# Sequence changes in a minibinder against a DUF302 protein

The target was a DUF302 domain-containing protein from Campylobacterales.

Target sequence: MVYIEKSEKSVQEVVDKIQEIIPNYKFGVQHIHNIKETLISKGIDFKNECQVLDVCNPKVANEFLTTDMSLSSIMPCKISIYEEDGETLIAMNSLAQLVDDINPDLTDIAQTTQKTILEIIKEAI

Starting binder: SELEDFYRFLEFFFRDEEEQERFAYRNFGVNSRNEKVRRLFQRFLRFYERAETREQRLRAAAAFLYVYYYLPDEMDDDEFDDFMRDFVGLN

Predicted structure:
Amino acid sequence: MVYIEKSEKSVQEVVDKIQEIIPNYKFGVQHIHNIKETLISKGIDFKNECQVLDVCNPKVANEFLTTDMSLSSIMPCKISIYEEDGETLIAMNSLAQLVDDINPDLTDIAQTTQKTILEIIKEAI
Amino acid sequence: SELEDFYRFLEFFFRDEEEQERFAYRNFGVNSRNEKVRRLFQRFLRFYERAETREQRLRAAAAFLYVYYYLPDEMDDDEFDDFMRDFVGLN
Repeated sequence: MVYIEKSEKSVQEVVDKIQEIIPNYKFGVQHIHNIKETLISKGIDFKNECQVLDVCNPKVANEFLTTDMSLSSIMPCKISIYEEDGETLIAMNSLAQLVDDINPDLTDIAQTTQKTILEIIKEAI
Repeated sequence: SELEDFYRFLEFFFRDEEEQERFAYRNFGVNSRNEKVRRLFQRFLRFYERAETREQRLRAAAAFLYVYYYLPDEMDDDEFDDFMRDFVGLN
């Protein structure tokens, strides 16, 4: 399941706003993948903005991974901010569903974590 | 100790030491709107800037993140300084 939101802001404006507010929720941006810049650097004429944020709360990550290392296959959480048909879209895979498929004992924690990330997105858009 | 275990977790979780340092600085130093977090971050920077080894720098960053996530309301500035000195090994 994928959550998708829209914003009137540019891709970069959403990315910048997320970086500004995310520490207030005890999350941080671990890495930013600028897909457009990467493809252009490799000689591909790619025109649409697309940035993917790896976001984490290291305390939550520590709890997940010390319980079940197989969850490393779906972490850190990714927020994709991209341009499609002149619109800015924000996509996130359901962390709760991904965790439930792998280790349902951790689904409740994943639901709480997902809610926090969705609140961050709502504030940024 | 729980801090030592957390330090070892962070070494595993981040791709490299620069990512861990950037995470602490960018998310909690530059972008934080919380005055207590900013004060603790400035105190962390004093230890980080005085560190002579890569291990001391990484320990400083890990100690800051540990306090932030596990002990957010339990430590004043002097307690934080003592905590940092003990874990990092600086005065």

Every structure and binding outcome here came from computation, and none from measurement.

## Phe13Trp and Gln20Leu

Phe13, in the binder's first helix, lay against target Gln30, Cys56, Ala61 and Leu65; Gln20, in helix 2, had no steady partner. Changing both was predicted to boost binding, and this variant became the incumbent. Trp13 hydrogen-bonded to target Gln30 and traded Cys56 for Met75 and Pro76, while Leu20 made no contact. The larger indole, with its NH donor, probably suited this partly polar pocket, though neither change was tested alone.

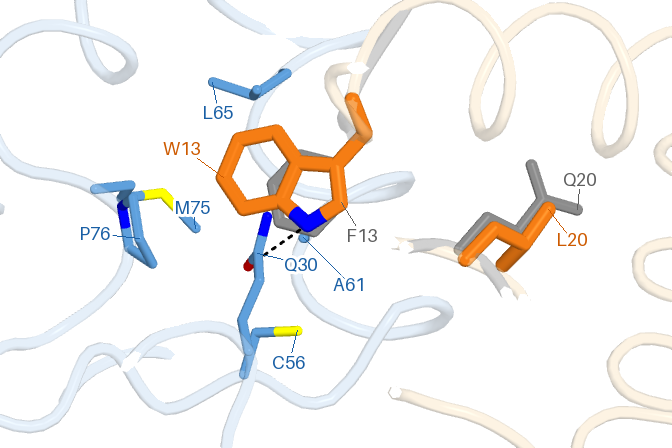
Phe13Trp and Gln20Leu, with old side chains gray, new ones orange, and target residues, including Gln30, Met75 and Pro76, blue. These views use one predicted model apiece and draw its polar contacts as dashes; only those that persist from model to model count as bonds in the text.

## Ser32Pro and Asp77Glu

Neither Ser32, in a binder loop, nor Asp77, in helix 5, touched the target steadily. Predicted affinity fell, and the incumbent stayed. The replacements made no contacts either, so the interface offered no explanation.

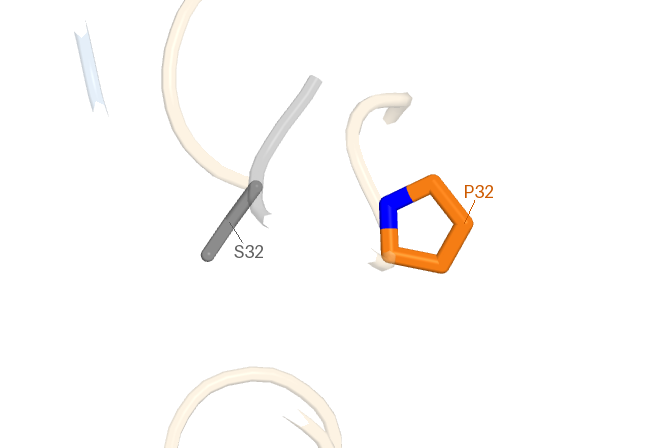
Ser32Pro, with no target residue close enough to draw.

## Phe14Asn, Glu19Gln and Tyr70Trp

Binder loop residue Phe14 rested on target Gln30, which Glu19 grazed; Tyr70, in helix 4, met target Lys59 and hydrogen-bonded to Asn62. The variant was far less likely to bind, by the model. It could not be placed reliably, perhaps because one ring and the tyrosine hydroxyl were gone.

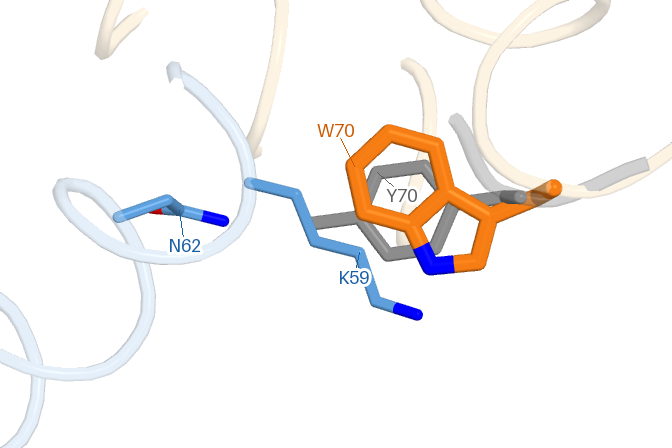
Tyr70Trp beside target Lys59 and Asn62.

## Phe9Ser, Phe12Leu and Phe23Val

In binder helix 1, Phe9 covered target Ala61, Asn62 and Leu65, and Phe12 met target Met69. Phe23, in helix 2, spanned target Gly28, Val29, Gln30, Cys56 and Pro58. The predicted effect was strongly negative, leaving no dependable complex. Removing three rings probably cost too much buried nonpolar surface.

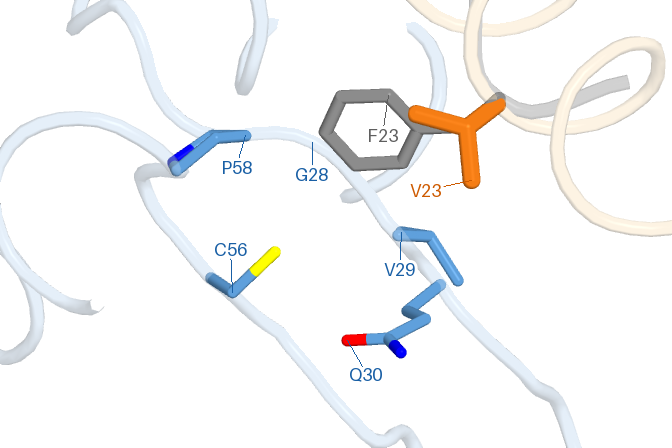
Phe23Val against target Gly28 to Gln30, Cys56 and Pro58.

## Phe23Ile, Arg26Tyr and Tyr68Phe

Binder Phe23 bridged the target's Gly28–Gln30 strand to Cys56 and Pro58; Arg26 brushed target Gln19, and Tyr68 leaned on target Lys26. The changes were predicted to diminish binding. Ile23 kept the strand but lost Cys56 and Pro58, suggesting insufficient reach. Phe68 retained its partner, while Tyr26 found none.

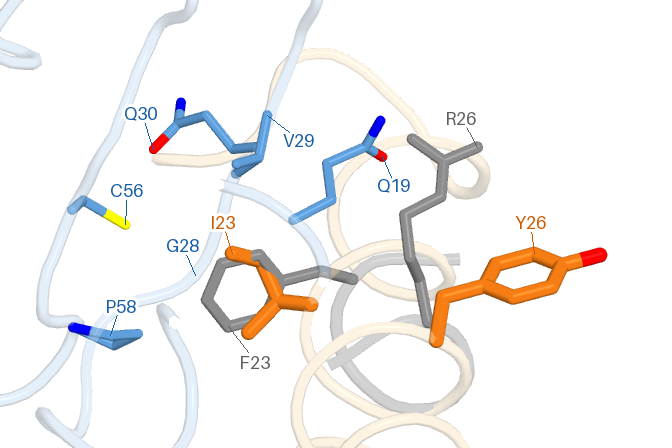
Phe23Ile and Arg26Tyr near target Gln19, Val29, Cys56 and Pro58.

## Ala24Ile, Ala63Gly and Pro72Phe

Binder Ala24, in helix 2, and Ala63 and Pro72, in helix 4, had no lasting target contacts. Predicted affinity rose, and all three changes joined the incumbent. The new residues also lacked steady partners; altered packing within the binder was possible, but the contacts did not explain the gain.

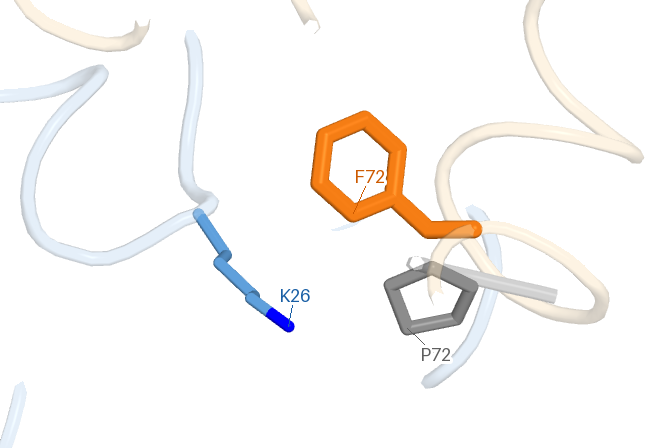
Pro72Phe with target Lys26.

## Phe6Val, Phe23Leu and Arg33Asn

Binder Phe6, in helix 1, lay on target Pro58 and Asn62, sharing that proline with Phe23; loop residue Arg33 skimmed target Asn24. Predicted affinity fell sharply, with no convincing binding mode. The smaller aliphatic side chains may have covered the proline less well than two aromatic faces.

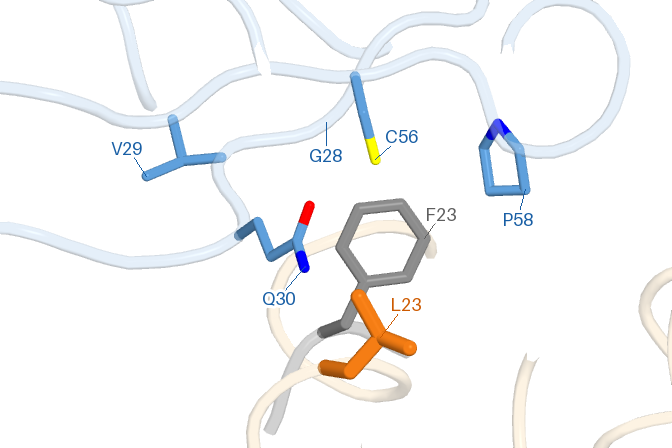
Phe23Leu beside target Val29, Cys56 and Pro58.

## Phe14Gln and Phe23Met

Both binder phenylalanines touched target Gln30, with Phe23 extending to Cys56 and Pro58. The pair of changes was predicted to diminish binding greatly, and the complex became uncertain. Flexible side chains were plausibly poor substitutes for flat rings against this strand.

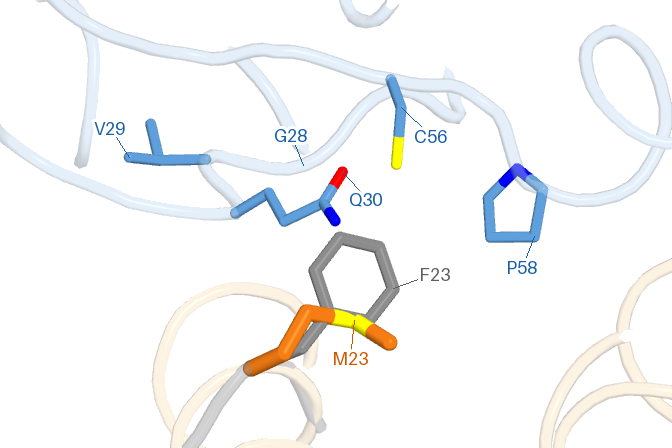
Phe23Met near target Gln30, Cys56 and Pro58.

## Trp13Phe, Tyr69Asp and Tyr70Arg

Binder Trp13 filled its pocket, by now including target Cys56. Tyr69 hydrogen-bonded to the backbone of target Lys26 and lay across Asn57, Pro58 and Lys59, sharing the last with binder Tyr70. By the model, this variant was much less likely to bind. No trustworthy placement emerged, possibly because two anchoring regions were weakened together.

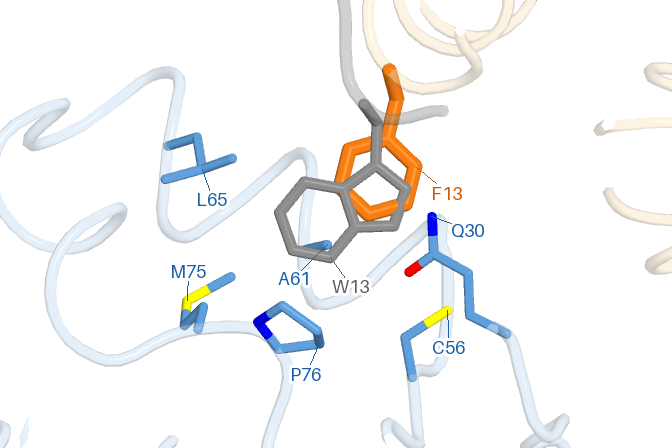
Trp13Phe among target Gln30, Leu65, Met75 and Pro76.

## Glu19Tyr and Arg26Leu

In binder helix 2, Glu19 just reached target Gln30, and Arg26 now rested on target Val29. The predicted effect was markedly negative. Tyr19 found no partner, Leu26 only grazed target Gln19 and Val29, and the unchanged Trp13 lost packing against target Gln30 and Cys56. Peripheral changes had apparently disturbed the central pocket.

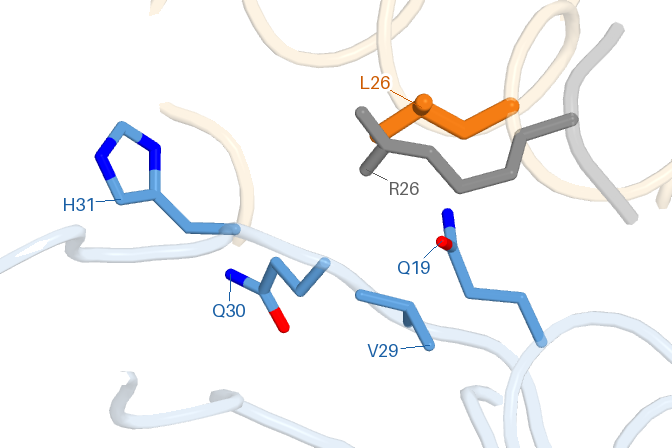
Arg26Leu near target Gln19 and Val29 to His31.

## Phe9His and Glu19Leu

Binder Phe9 sat on the target helix at Ala61, Asn62 and Leu65, while Glu19 had only its glancing contact. Predicted affinity fell. His9 hydrogen-bonded to target Asn62 and touched Leu65 and Thr66, but both it and binder Trp13 lost target Ala61; Leu19 had no partner. The new bond seemingly did not repay the lost nonpolar packing.

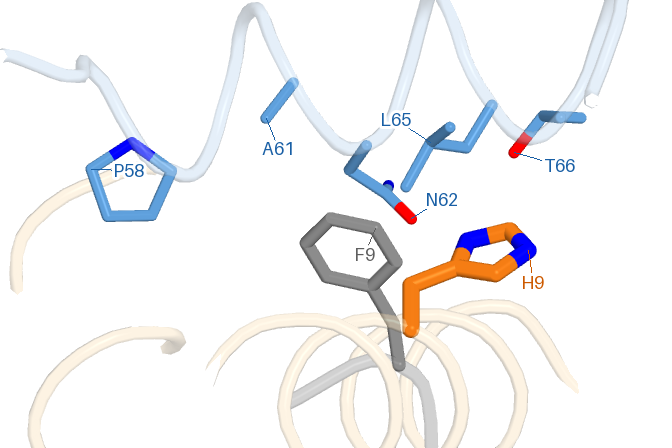
Phe9His against target Ala61, Asn62, Leu65 and Thr66.

## Phe23Met, Arg33Lys and Tyr70His

Binder Phe23 lay across the target strand, Arg33 brushed target Asn24, and Tyr70 leaned on target Lys59. These changes were predicted to diminish binding severely. No reliable complex remained to inspect, though methionine at position 23 had now appeared in two large losses, suggesting a poor fit.

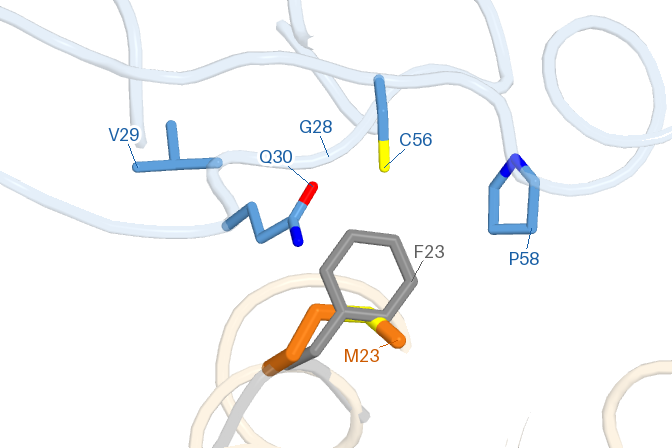
Phe23Met with target Gly28 to Gln30, Cys56 and Pro58.

## Phe9Tyr, Phe23Trp and Arg26Lys

Binder Phe9 contacted the target helix around Leu65, while Phe23 and Arg26 shared target Val29. Predicted affinity fell steeply, and the binder had no well-defined placement. Aromaticity alone was evidently insufficient; the added hydroxyl or bulkier indole may have crowded a site suited to phenylalanine.

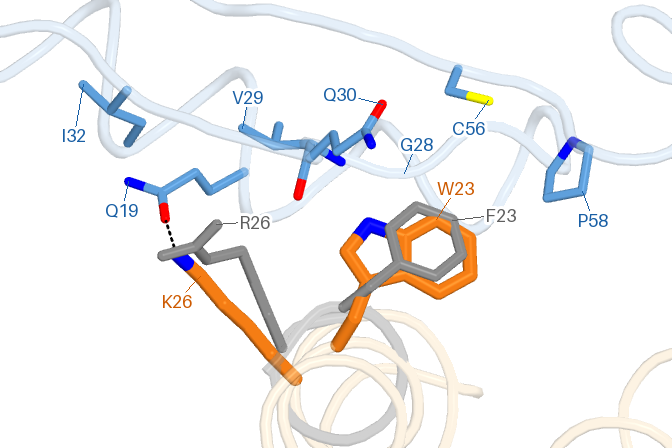
Phe23Trp and Arg26Lys near target Gln19, Val29, Ile32 and Cys56.

## Arg15Leu, Tyr68Asn and Tyr69Glu

Binder loop residue Arg15 had no steady partner, whereas both tyrosines touched target Lys26, with Tyr69 also covering Asn57 to Lys59. The model made binding far less likely and gave no credible complex. Despite the nearby target lysines, a carboxylate apparently could not make up for the lost rings.

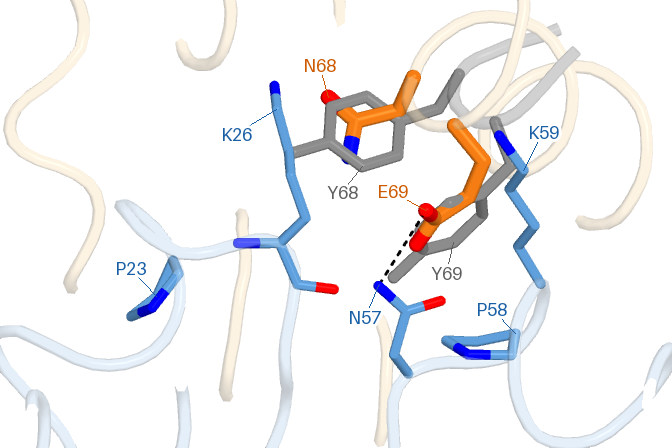
Tyr69Glu and Tyr68Asn beside target Pro23, Lys26 and Lys59.

## Phe23Ile, Tyr69Glu and Tyr70His

Binder Phe23 and Tyr69 both touched target Pro58, and Tyr70 met target Lys59. The predicted effect was heavily negative, with the binding mode unresolved. Ile23 had earlier allowed a defined complex, so losing the two tyrosines probably added to the damage.

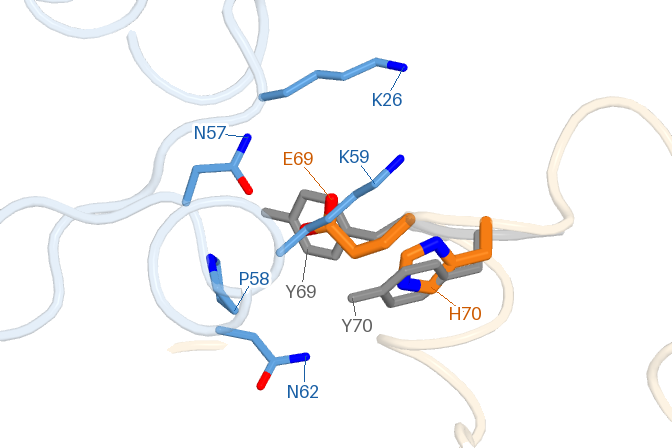
Tyr69Glu and Tyr70His near target Lys26, Pro58, Lys59 and Asn62.

## Asp5Arg, Val30Ala and Asp77Glu

Binder Asp5 in helix 1, Val30 in a loop and Asp77 in helix 5 all lacked steady target contacts. The variant was more likely to bind, by the model, and became the incumbent. No new contact accounted for this. Asp77Glu had also appeared in a losing variant, so its own contribution remained unclear.

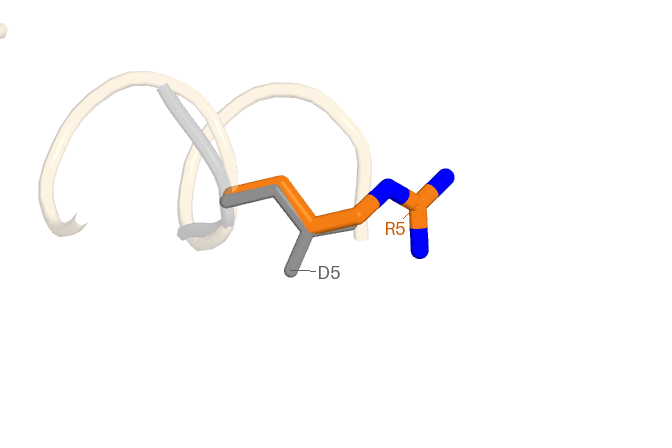
Asp5Arg, with no target residue close enough to draw.

## Trp13Val, Arg26Ile and Asn27Thr

Binder Trp13 occupied the pocket between target Gln30 and Met75. Arg26 touched target Val29, and Asn27 hydrogen-bonded to that residue's backbone. Predicted affinity fell a long way. Ile26 and Thr27 preserved those interactions, but Val13 merely grazed target Gln30, making the vacated pocket the likeliest cause.

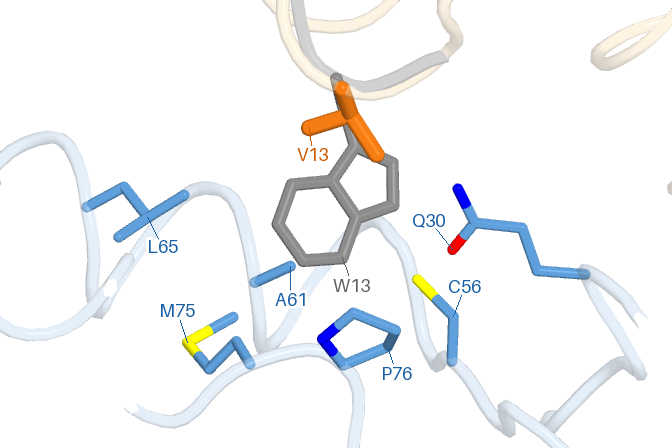
Trp13Val among target Gln30, Cys56, Leu65 and Met75.

## Phe9Val, Phe12Arg and Arg26Ser

Binder Phe9 covered target Ala61, Asn62 and Leu65; Phe12 met target Met69, and Arg26 target Val29. The predicted effect was negative. Val9 kept only Leu65, Arg12 and Ser26 had no steady partners, and Trp13 lost packing against target Gln30, Cys56 and Ala61. The neighbouring rings may have helped seat the tryptophan.

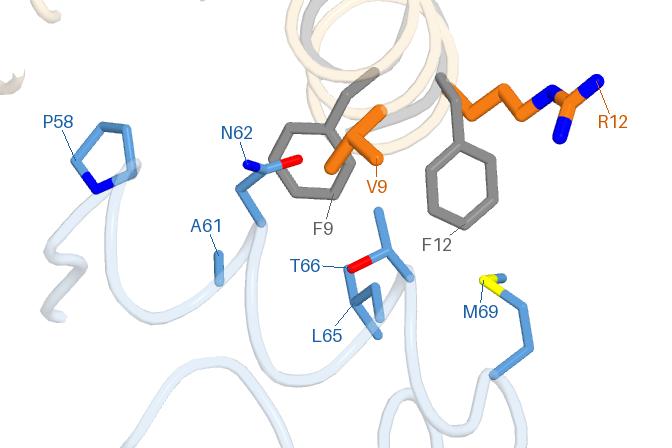
Phe9Val and Phe12Arg against target Ala61, Leu65 and Met69.

## Trp13Leu, Arg26Phe and Asn27Phe

Binder Trp13 reached target Met75 and Pro76, while Arg26 and Asn27 held the target strand at Val29. The changes were predicted to diminish binding substantially. Leu13 made a backbone hydrogen bond to target Gln30 but lost Leu65, Met75 and Pro76. Phe26 met target Gln19, and binder Phe27 touched target Pro23, Lys26 and Phe27 but lost the Val29 hydrogen bond. The new packing presumably could not offset these losses.

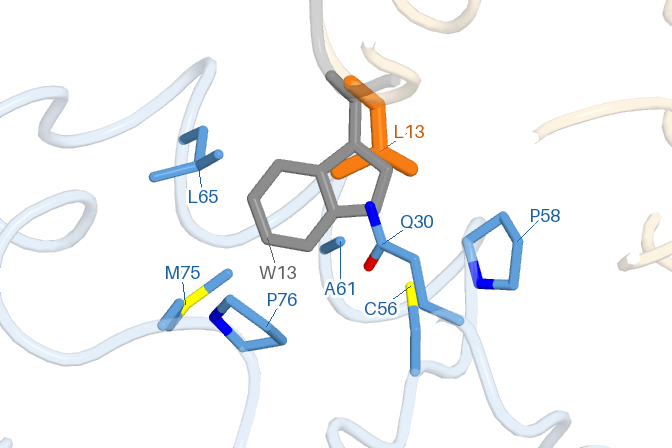
Trp13Leu with target Gln30, Cys56, Pro58, Ala61 and Met75.

## The resulting design and what the target wants

The best design carried Asp5Arg, Phe13Trp, Gln20Leu, Ala24Ile, Val30Ala, Ala63Gly, Pro72Phe and Asp77Glu. Its interface was confidently modelled, and it was predicted to be far more likely to bind than the start.

Final binder: SELERFYRFLEFWFRDEEELERFIYRNFGANSRNEKVRRLFQRFLRFYERAETREQRLRAAAGFLYVYYYLFDEMDEDEFDDFMRDFVGLN

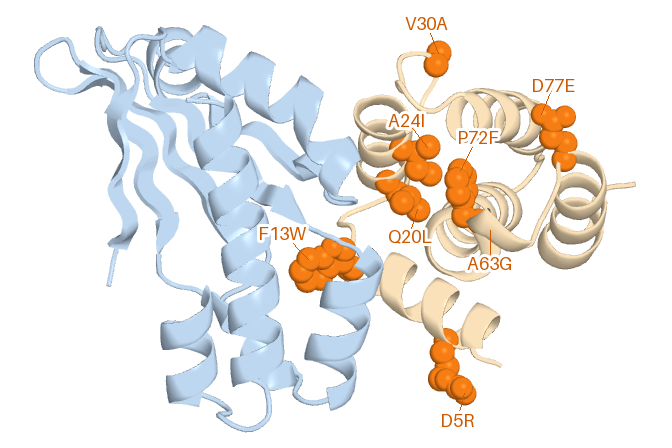
The final complex, with the target pale blue, the binder pale orange and side chains differing from the start as orange spheres.

The predictions favored an aromatic binder face: tryptophan at 13 to hydrogen-bond to target Gln30 and reach Met75 and Pro76, phenylalanine at 23 to bridge the target strand to Cys56 and Pro58, and tyrosine at 69 to cover Pro58 and bond to the backbone of target Lys26. Binder Phe6, Phe9, Phe12, Phe14 and Tyr70 supplied surrounding packing, while Arg26 and Asn27 held target Val29.

The predictions disfavored shrinking these rings, making them polar or charged, or enlarging Phe23, although changes always came in groups and individual roles were inferred. Apart from Trp13, every retained change lay outside the steady contacts, which favored preserving the aromatic face and varying the scaffold around it.